A surface that mixes acidic side chains with exposed hydrocarbon poses a double problem: a binder has to cover the greasy patches without stripping water from charges it cannot pair. The site on this polymer-forming cytoskeletal protein from Stappiaceae is such a surface, with glutamates and isoleucines scattered across its strands and loops.

The target, possibly one domain of the full protein: MKEFNGVSSSHYIADEDMDFHGIAEAGLTIRRGVTVNLHGILQGPVIVEPDASLTVFGLIEGEIDDRGGKIVVHGLTDKDAGENITP

The starting binder, an antibody Fv: VH: QVQLVQSGAEVKKPGASVKVSCKASGYTFTDLIIHWVRQAPGQGLEWMGRIIISVDHTKYAPRLQDRVTMTRDTSTSTVYMELSSLRSEDTAVYYCASNRRLRFYWGQGTTVTVSS VL: DVVMTQSPLSLPVTLGQPASISCKSSQSIDPELQRLGFNWFQQRPGQSPRRLIYQASKRLPGVPDRFSGSGSGTDFTLKISRVEAEDVGVYYCLQGYKGRYLFGQGTRLEIK

The predicted pose of the binder on its target:
């Protein structure tokens, strides 16, 4: 599985299954059918395209724009992260 | 929920530095991202920068990057903003803030007056 | 320099009348990212700012229905359908992008 461990100051496009450990400062898009495991930190919007999958272990500052994907929250981050993230 | 309490008002001379503290409570400190925003008299809000507490990662407004430093002390759940080489136009109310879920949680503000 | 330009800067309004505030970004980015990171704040006299609108058009819980946000591209609008006395204050747009926030200059809403 692809890994990212750096800091992205531009909007990050996940177009293949990946483990995200870094920082995305301009948000992230998960392309159709792609699976992202988030261990890192996202600032800005998260776009989940149809049939994409997001599993959150890390931190999101911003809102998730869910366009027909699957979102699962497993992290120990607080329970008041957006309506689209539940423990 | 998140509560942010700031240090008291400061009066400084041009050329000096000021260090404003922001103590967080009511939430896990290391899960916070703390922003600093200032407001000069009769002016709008100016974002100064932010610190991601868990990884001690900072980003500053380009206009202030050479003069601002943000640090944290996890043992006291406190963030510091230091602004150096003060000028009269740095006279403002300085706020710390945390952007959580749908709400910004703001400190009470710290007035910094720069006068000769 | 990237700026958020609000108009008008001063907005005297009669109670019960509509109000409209414009905010334009000098930076063109992906239109969806611009919209998704766009916010409106209200600062009442003597109070800290509070968020009213996020993602350009979504009201926070507890924000009255008379507030609405719209816009796309670099141009955004906040409308108040009927101004009430409690609406007095300064209104700011905010663009979030690349780990930075950028405020407009503010629009002071006053009752005539």
């Amino acid at each position: 599985m692809k890994e990212f461990n750096g800091v992205s100051s531009s909007h990050y496009i996940a177009d293949e299954d990946m483990d995200f450990h870094g920082i995305a400062e301009a948000g992230l898009t998960i392309r159709r059918g792609v699976t992202v495991n988030l261990h890192g930190i996202l600032q800005g919007p998260v776009i989940v395209e149809p049939d994409a999958s997001l599993t959150v272990f890390g931190l999101i500052e911003g809102e998730i724009d869910d366009r027909g994907g699957k979102i699962v929250v497993h992290g120990l981050t607080d329970k008041d992260a957006g309506e689209n993230i539940t423990p | 929920q998140v509560q942010l309490v700031q240090s008291g008002a400061e009066v400084k001379k041009p050329g000096a530095s000021v260090k404003v503290s922001c103590k967080a409570s009511g939430y896990t400190f290391t899960d916070l991202i703390i922003h600093w925003v200032r407001q000069a008299p009769g002016q709008g809000l100016e974002w100064m920068g932010r610190i991601i507490i868990s990884v001690d990662h900072t980003k500053y407004a380009p206009r202030l990057q050479d003069r601002v430093t943000m640090t944290r002390d996890t043992s006291t759940s406190t963030v510091y903003m230091e602004l150096s080489s003060l000028r009269s136009e740095d006279t403002a109310v300085y706020y710390c803030a945390s952007n959580r879920r749908l709400r910004f949680y703001w400190g009470q503000g710290t007035t910094v007056t720069v006068s000769s | 320099d990237v700026v958020m330009t609000q108009s008008p800067l001063s907005l005297p309004v009669t109670l019960g009348q509509p109000a409209s505030i414009s905010c334009k970004s000098s930076q063109s980015i992906d239109p969806e990212l611009q919209r998704l990171g766009f916010n409106w704040f209200q600062q009442r006299p003597g109070q800290s700012p509070r968020r009213l609108i996020y993602q350009a058009s979504k009201r926070l819980p507890g924000v009255p229905d008379r507030f609405s946000g719209s816009g796309s591209g670099t141009d955004f609008t906040l409308k108040i359908s009927r101004v009430e006395a409690e609406d007095v204050g300064v209104y700011y747009c905010l663009q979030g992008y690349k780990g930075r926030y950028l405020f407009g200059q503010g629009t002071r809403l006053e009752i005539k």

Every structure here is predicted, and every change in binding is computed from those predictions rather than measured. Binder residues carry H: or L: for the heavy or light chain, and target residues have no prefix. Numbering is sequential along each chain.

The first variant combines H:Ile33Leu and H:Arg50Gln. The isoleucine rests against Gln43, Leu59 and Glu61, while the arginine forms a salt bridge with Glu25 and a hydrogen bond with Gln43. Computed binding goes down sharply, and no reliable pose emerges. Glutamine cannot supply the lost charge, though either edit could be responsible.

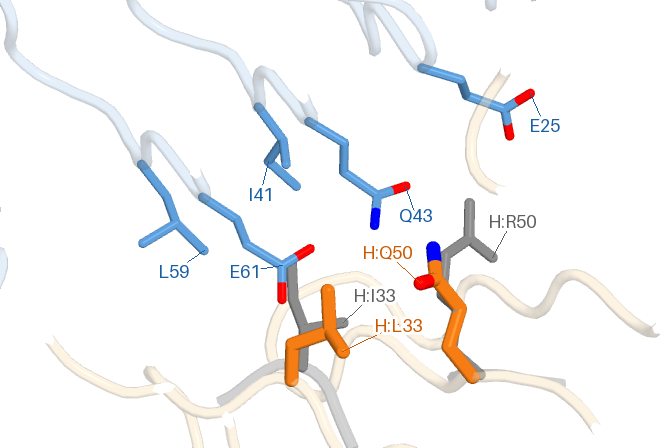
H:Ile33Leu and H:Arg50Gln are overlaid on the earlier pose near Glu25, Gln43 and Glu61, with old side chains gray, new ones orange and target residues blue. Each close-up shows one of several predicted models, with close polar atoms joined by dashes; the description keeps to bonds found in a majority of the models.

H:Ile33Leu returns, now with L:Leu33Tyr, which replaces a CDR-L1 leucine touching His11. This pair also comes out far behind in the prediction, with its placement uncertain. The shared edit suggests that isoleucine's branching matters at H:33, but it is never tested alone.

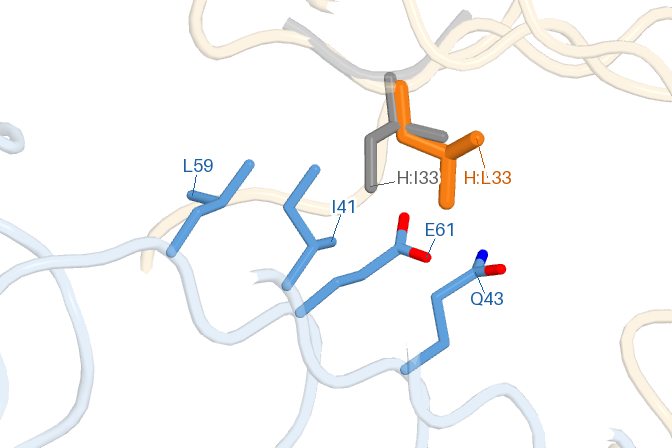
H:Ile33Leu is overlaid on the earlier pose beside Gln43, Leu59 and Glu61.

Next, H:Arg50Tyr replaces the arginine paired with Glu25, and H:Arg101Ser shortens a CDR-H3 residue lying against Ala81. Computed binding falls steeply. There is no dependable structure to inspect, but a second neutral replacement at H:50 fits the idea that Glu25 needs a positive partner.

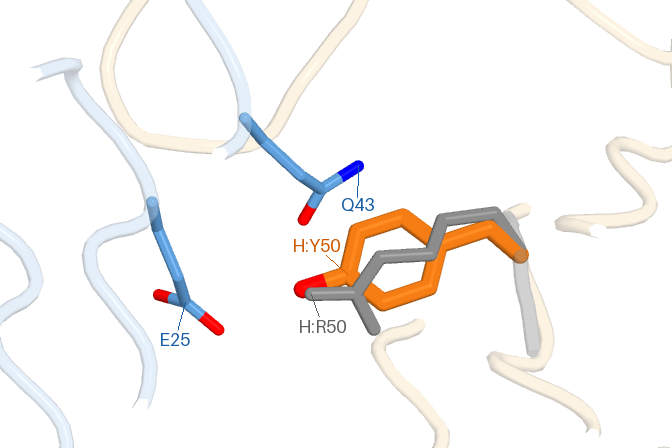
H:Arg50Tyr is shown on the earlier pose with Glu25 and Gln43.

In CDR-H2, H:Val55Ser changes a contact with Ile41, and H:His57Asn changes a ring that touches Val7 and Ile23 and hydrogen-bonds to Glu25. The prediction puts this variant far behind the start, without a settled pose. Small polar side chains probably cover these hydrophobic residues poorly.

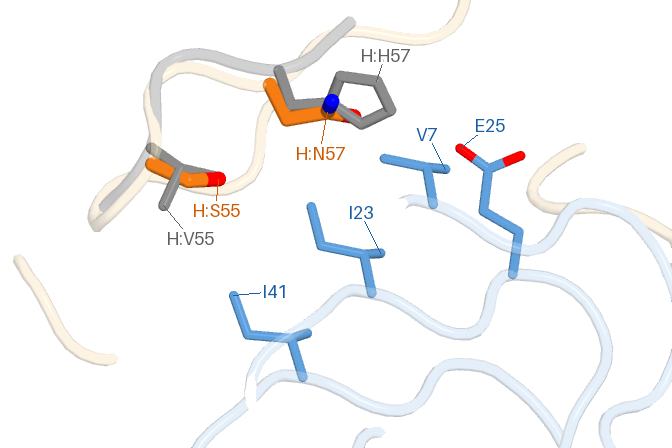
H:Val55Ser and H:His57Asn appear with Val7, Ile23, Glu25 and Ile41.

H:Val55Asn and H:Arg101Gly revisit the residues touching Ile41 and Ala81, respectively. Computed binding goes down, and the new contacts are uncertain. An amide may suit Ile41 less well than valine does, and glycine may loosen CDR-H3.

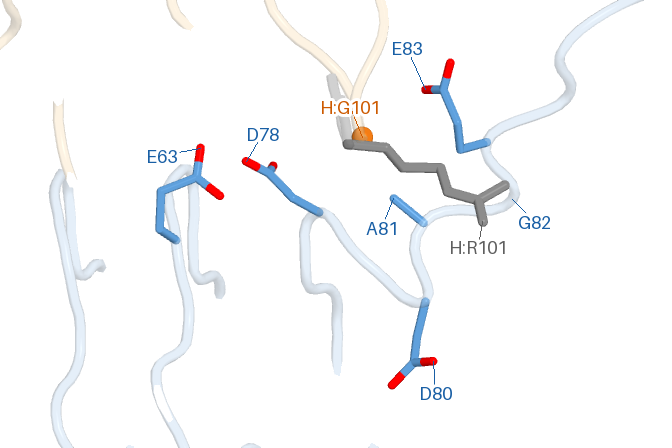
H:Arg101Gly is shown near Asp78, Asp80 and Ala81.

Still working from the start, the next variant makes H:Asp31Met and H:His35Asn in CDR-H1. The aspartate only grazes Leu59 and Thr77, and the histidine hydrogen-bonds to Glu61. It comes out ahead in the prediction and becomes the best design so far. Methionine brushes Gly58, Leu59 and Leu76, asparagine hardly reaches Glu61, and H:Tyr105 gains a hydrogen bond to Glu83, while some packing elsewhere is lost. Removing a negative charge near an acidic target may help, but these light contacts do not settle the cause.

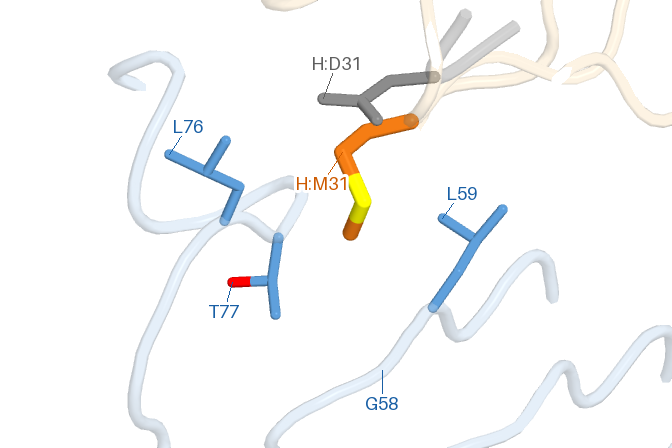
H:Asp31Met is drawn with Gly58, Leu59, Leu76 and Thr77.

On that background come H:Val55Phe, at the Ile41 contact, and H:Asn99Arg, at a CDR-H3 residue resting on Glu61. Computed binding goes up, and both edits are kept. The phenylalanine spreads over Ile23, Gly40 and Ile41, while the arginine retains Glu61 and adds salt bridges to Glu63 and Asp78. Elsewhere, H:Tyr27 now meets Leu76. Broader hydrophobic cover and better charge pairing are both plausible contributors.

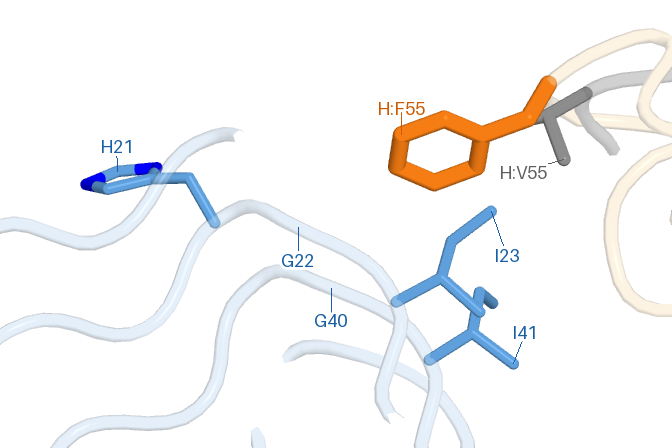
H:Val55Phe appears beside Ile23, Gly40 and Ile41.

In CDR-L3, L:Gly96Arg adds a side chain where there is no lasting contact, and L:Lys98Gly removes one that skims Ser9, Glu25 and Ala26. Computed binding is essentially unchanged, so neither is retained. The arginine does reach Gly44 and pair with Glu61, but contacts with Ile85 and Asp65 disappear elsewhere, perhaps cancelling the benefit.

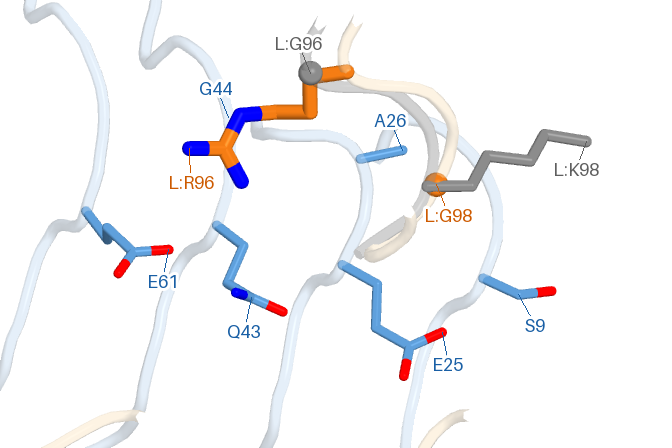
L:Gly96Arg and L:Lys98Gly are shown with Ser9, Glu25, Gly44 and Glu61.

H:Arg103His alters a CDR-H3 contact with Ile85, and L:Lys98Ala trims the same lightly engaged lysine. The variant draws level in the prediction and is set aside. Histidine makes no stable contact, while alanine skims the residues that lysine did. Neither original side chain seems essential.

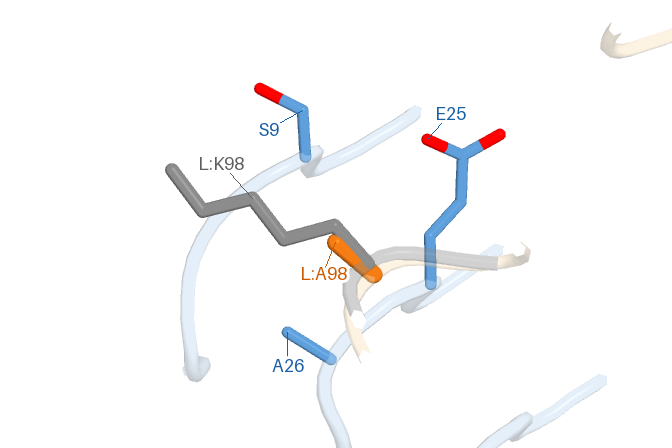
L:Lys98Ala is drawn near Ser9, Glu25 and Ala26.

H:Arg99Ile replaces the arginine bridging to Glu63 and Asp78, and L:Leu36Phe enlarges a residue set against Pro45, Ile47 and Asp65. Computed binding drops a long way. The pose shifts: isoleucine still touches Glu61 but cannot form salt bridges, phenylalanine misses Ile47, and L:Arg51 loses its own bridge to Glu63. Lost charge pairing and an awkward ring could both contribute.

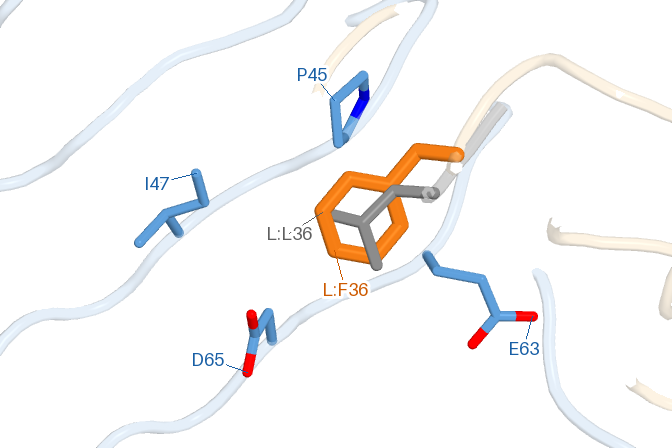
L:Leu36Phe appears with Pro45, Ile47 and Asp65.

The next pair is H:Lys59His, at another salt bridge to Glu25, and H:Arg101Lys, at a residue now touching Ile85. It lands far behind the best design so far in the prediction, with no trustworthy pose. Histidine is shorter than lysine and mostly neutral, so it may serve Glu25 poorly, although the other edit cannot be cleared.

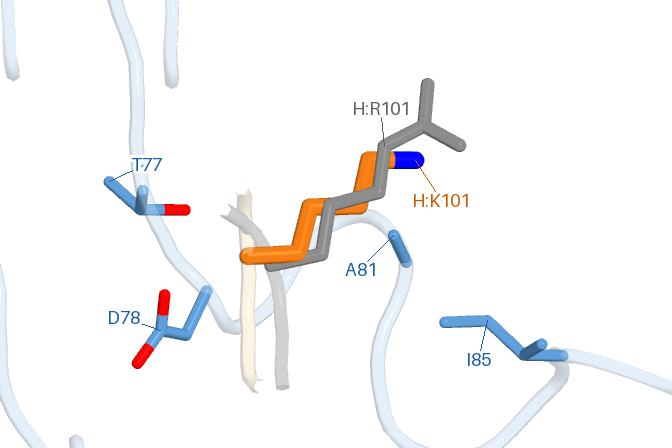
H:Arg101Lys is overlaid on the earlier pose near Asp78, Ala81 and Ile85.

H:Arg50Leu changes the partner of Glu25 and Gln43, while H:Ile52Phe changes a neighbor nestled against Ile23 and Ile41. Computed binding goes down heavily, and the binder cannot be placed with confidence. The missing charge at H:50 is again a suspect, and a ring at H:52 may crowd the patch.

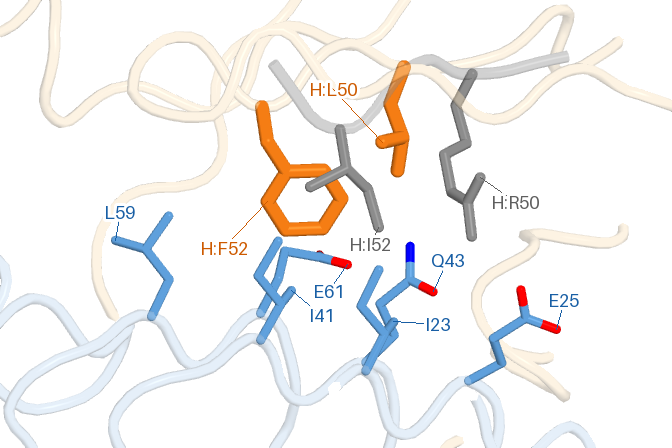
H:Arg50Leu and H:Ile52Phe are shown with Ile23, Glu25, Ile41 and Gln43.

H:Lys59Pro and L:Gly99Asp both concern Glu25, which the lysine holds by charge and the glycine by a hydrogen bond between backbones. The variant comes out behind in the prediction. It adopts a different pose, with proline making no sustained contact and aspartate lying against Val7. Losing these links to Glu25 is a likely cause.

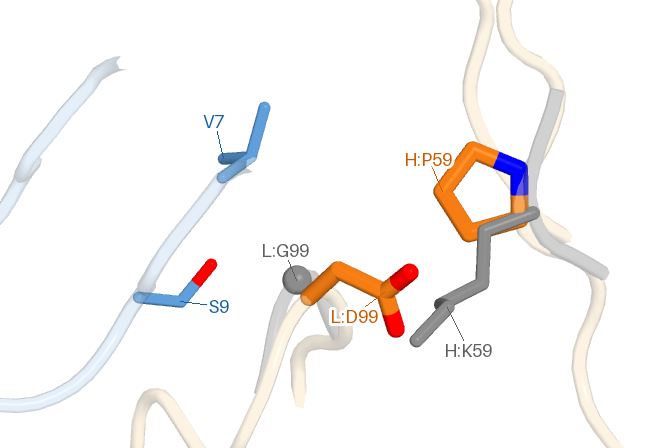
H:Lys59Pro and L:Gly99Asp appear near Val7 and Ser9, with the old binder overlaid on the new pose.

H:Tyr27Ile replaces the ring touching Leu76, and L:Gly37Glu extends a CDR-L1 position that just reaches Pro45. Computed binding rises, making this the best design so far. Isoleucine lets go of the target, while glutamate lies along Gly44 and Pro45 and hydrogen-bonds to the backbone of Glu63. Those contacts may outweigh repulsion from the nearby Glu63 side chain, though the two edits are not separated.

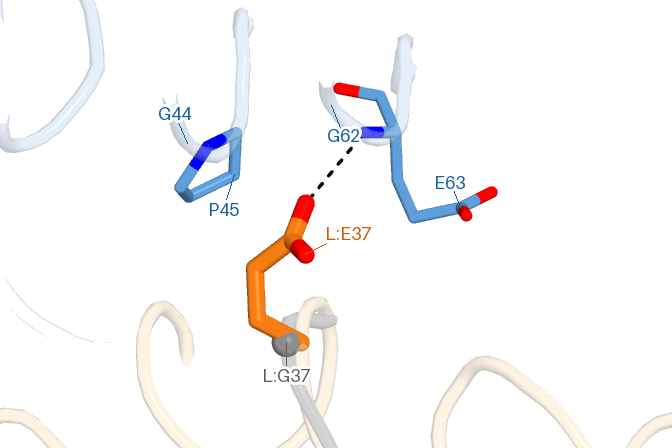
L:Gly37Glu is drawn with Gly44, Pro45, Gly62 and Glu63.

H:Phe55Thr shrinks the ring now spanning Gly22, Ile23, Gly40 and Ile41, and H:Arg99Asn restores the original residue where arginine touches Glu61 and Gly62 and pairs with Glu63. Computed binding goes down. Threonine keeps only Ile23, asparagine keeps only Glu61, and H:His57 loses its hydrogen bond to Glu25. This supports the value of the ring and the arginine together, without showing which matters more.

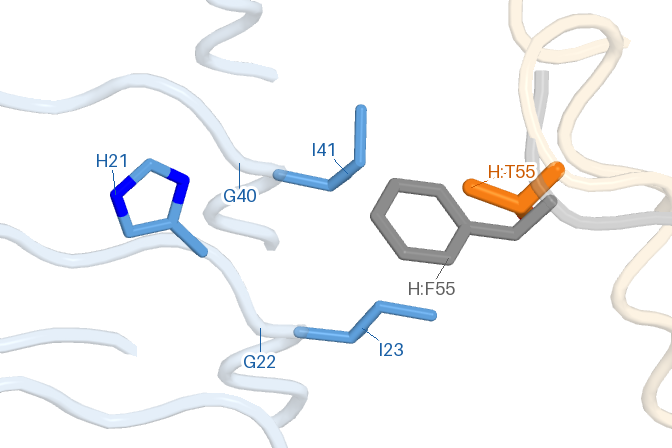
H:Phe55Thr appears beside Gly22, Ile23, Gly40 and Ile41.

H:Leu102Tyr changes a CDR-H3 residue with no persistent contact, and L:Pro61Leu changes one that grazes Pro87. The prediction hardly moves, and the edits are not kept. Tyrosine finds no regular partner, and leucine's new contact with Thr86 apparently adds little.

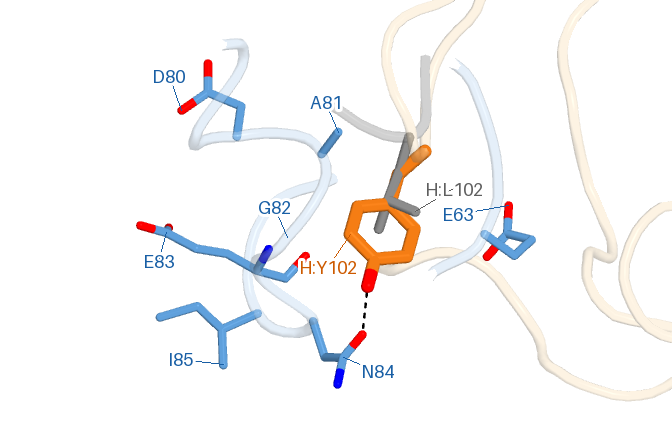
H:Leu102Tyr is shown with Glu63 and the stretch from Asp80 to Ile85.

The best design overall carries H:Tyr27Ile, H:Asp31Met, H:His35Asn, H:Val55Phe, H:Asn99Arg and L:Gly37Glu. It comes out far ahead of the start in the prediction, with a confidently modelled interface.

Its sequence: VH: QVQLVQSGAEVKKPGASVKVSCKASGITFTMLIINWVRQAPGQGLEWMGRIIISFDHTKYAPRLQDRVTMTRDTSTSTVYMELSSLRSEDTAVYYCASRRRLRFYWGQGTTVTVSS VL: DVVMTQSPLSLPVTLGQPASISCKSSQSIDPELQRLEFNWFQQRPGQSPRRLIYQASKRLPGVPDRFSGSGSGTDFTLKISRVEAEDVGVYYCLQGYKGRYLFGQGTRLEIK

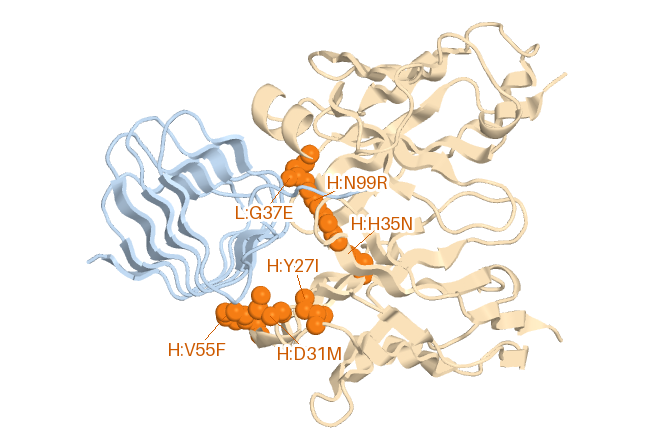
The final complex has the target in pale blue, the binder in pale orange and the side chains that differ from the start as orange spheres.

The predictions favor a binder that meets this target's glutamates with long, positive side chains: H:Arg50 and H:Lys59 at Glu25, supported by H:His57 and the backbone of L:Gly99, and H:Arg99 and L:Arg51 at Glu63. They also favor well-fitted hydrophobic cover, with H:Ile52 and H:Phe55 over Ile23 and Ile41, H:Ile33 against Leu59, H:Met31 at Leu76, and L:Leu36 on Pro45 and Ile47. At L:37, even an acid is accommodated when it reaches the target's backbone.

Since the edits come in pairs, preferences at single positions remain inferences. The pattern argues against neutral replacements at H:50, H:59 and H:99, small polar residues at H:55, and assuming that hydrophobic shapes are interchangeable at H:33, H:52 or L:36. H:Arg101 is also worth keeping, as every variant that changes it falls behind. The edits at L:98, H:102 and H:103 appear tolerated, but offer little computed gain.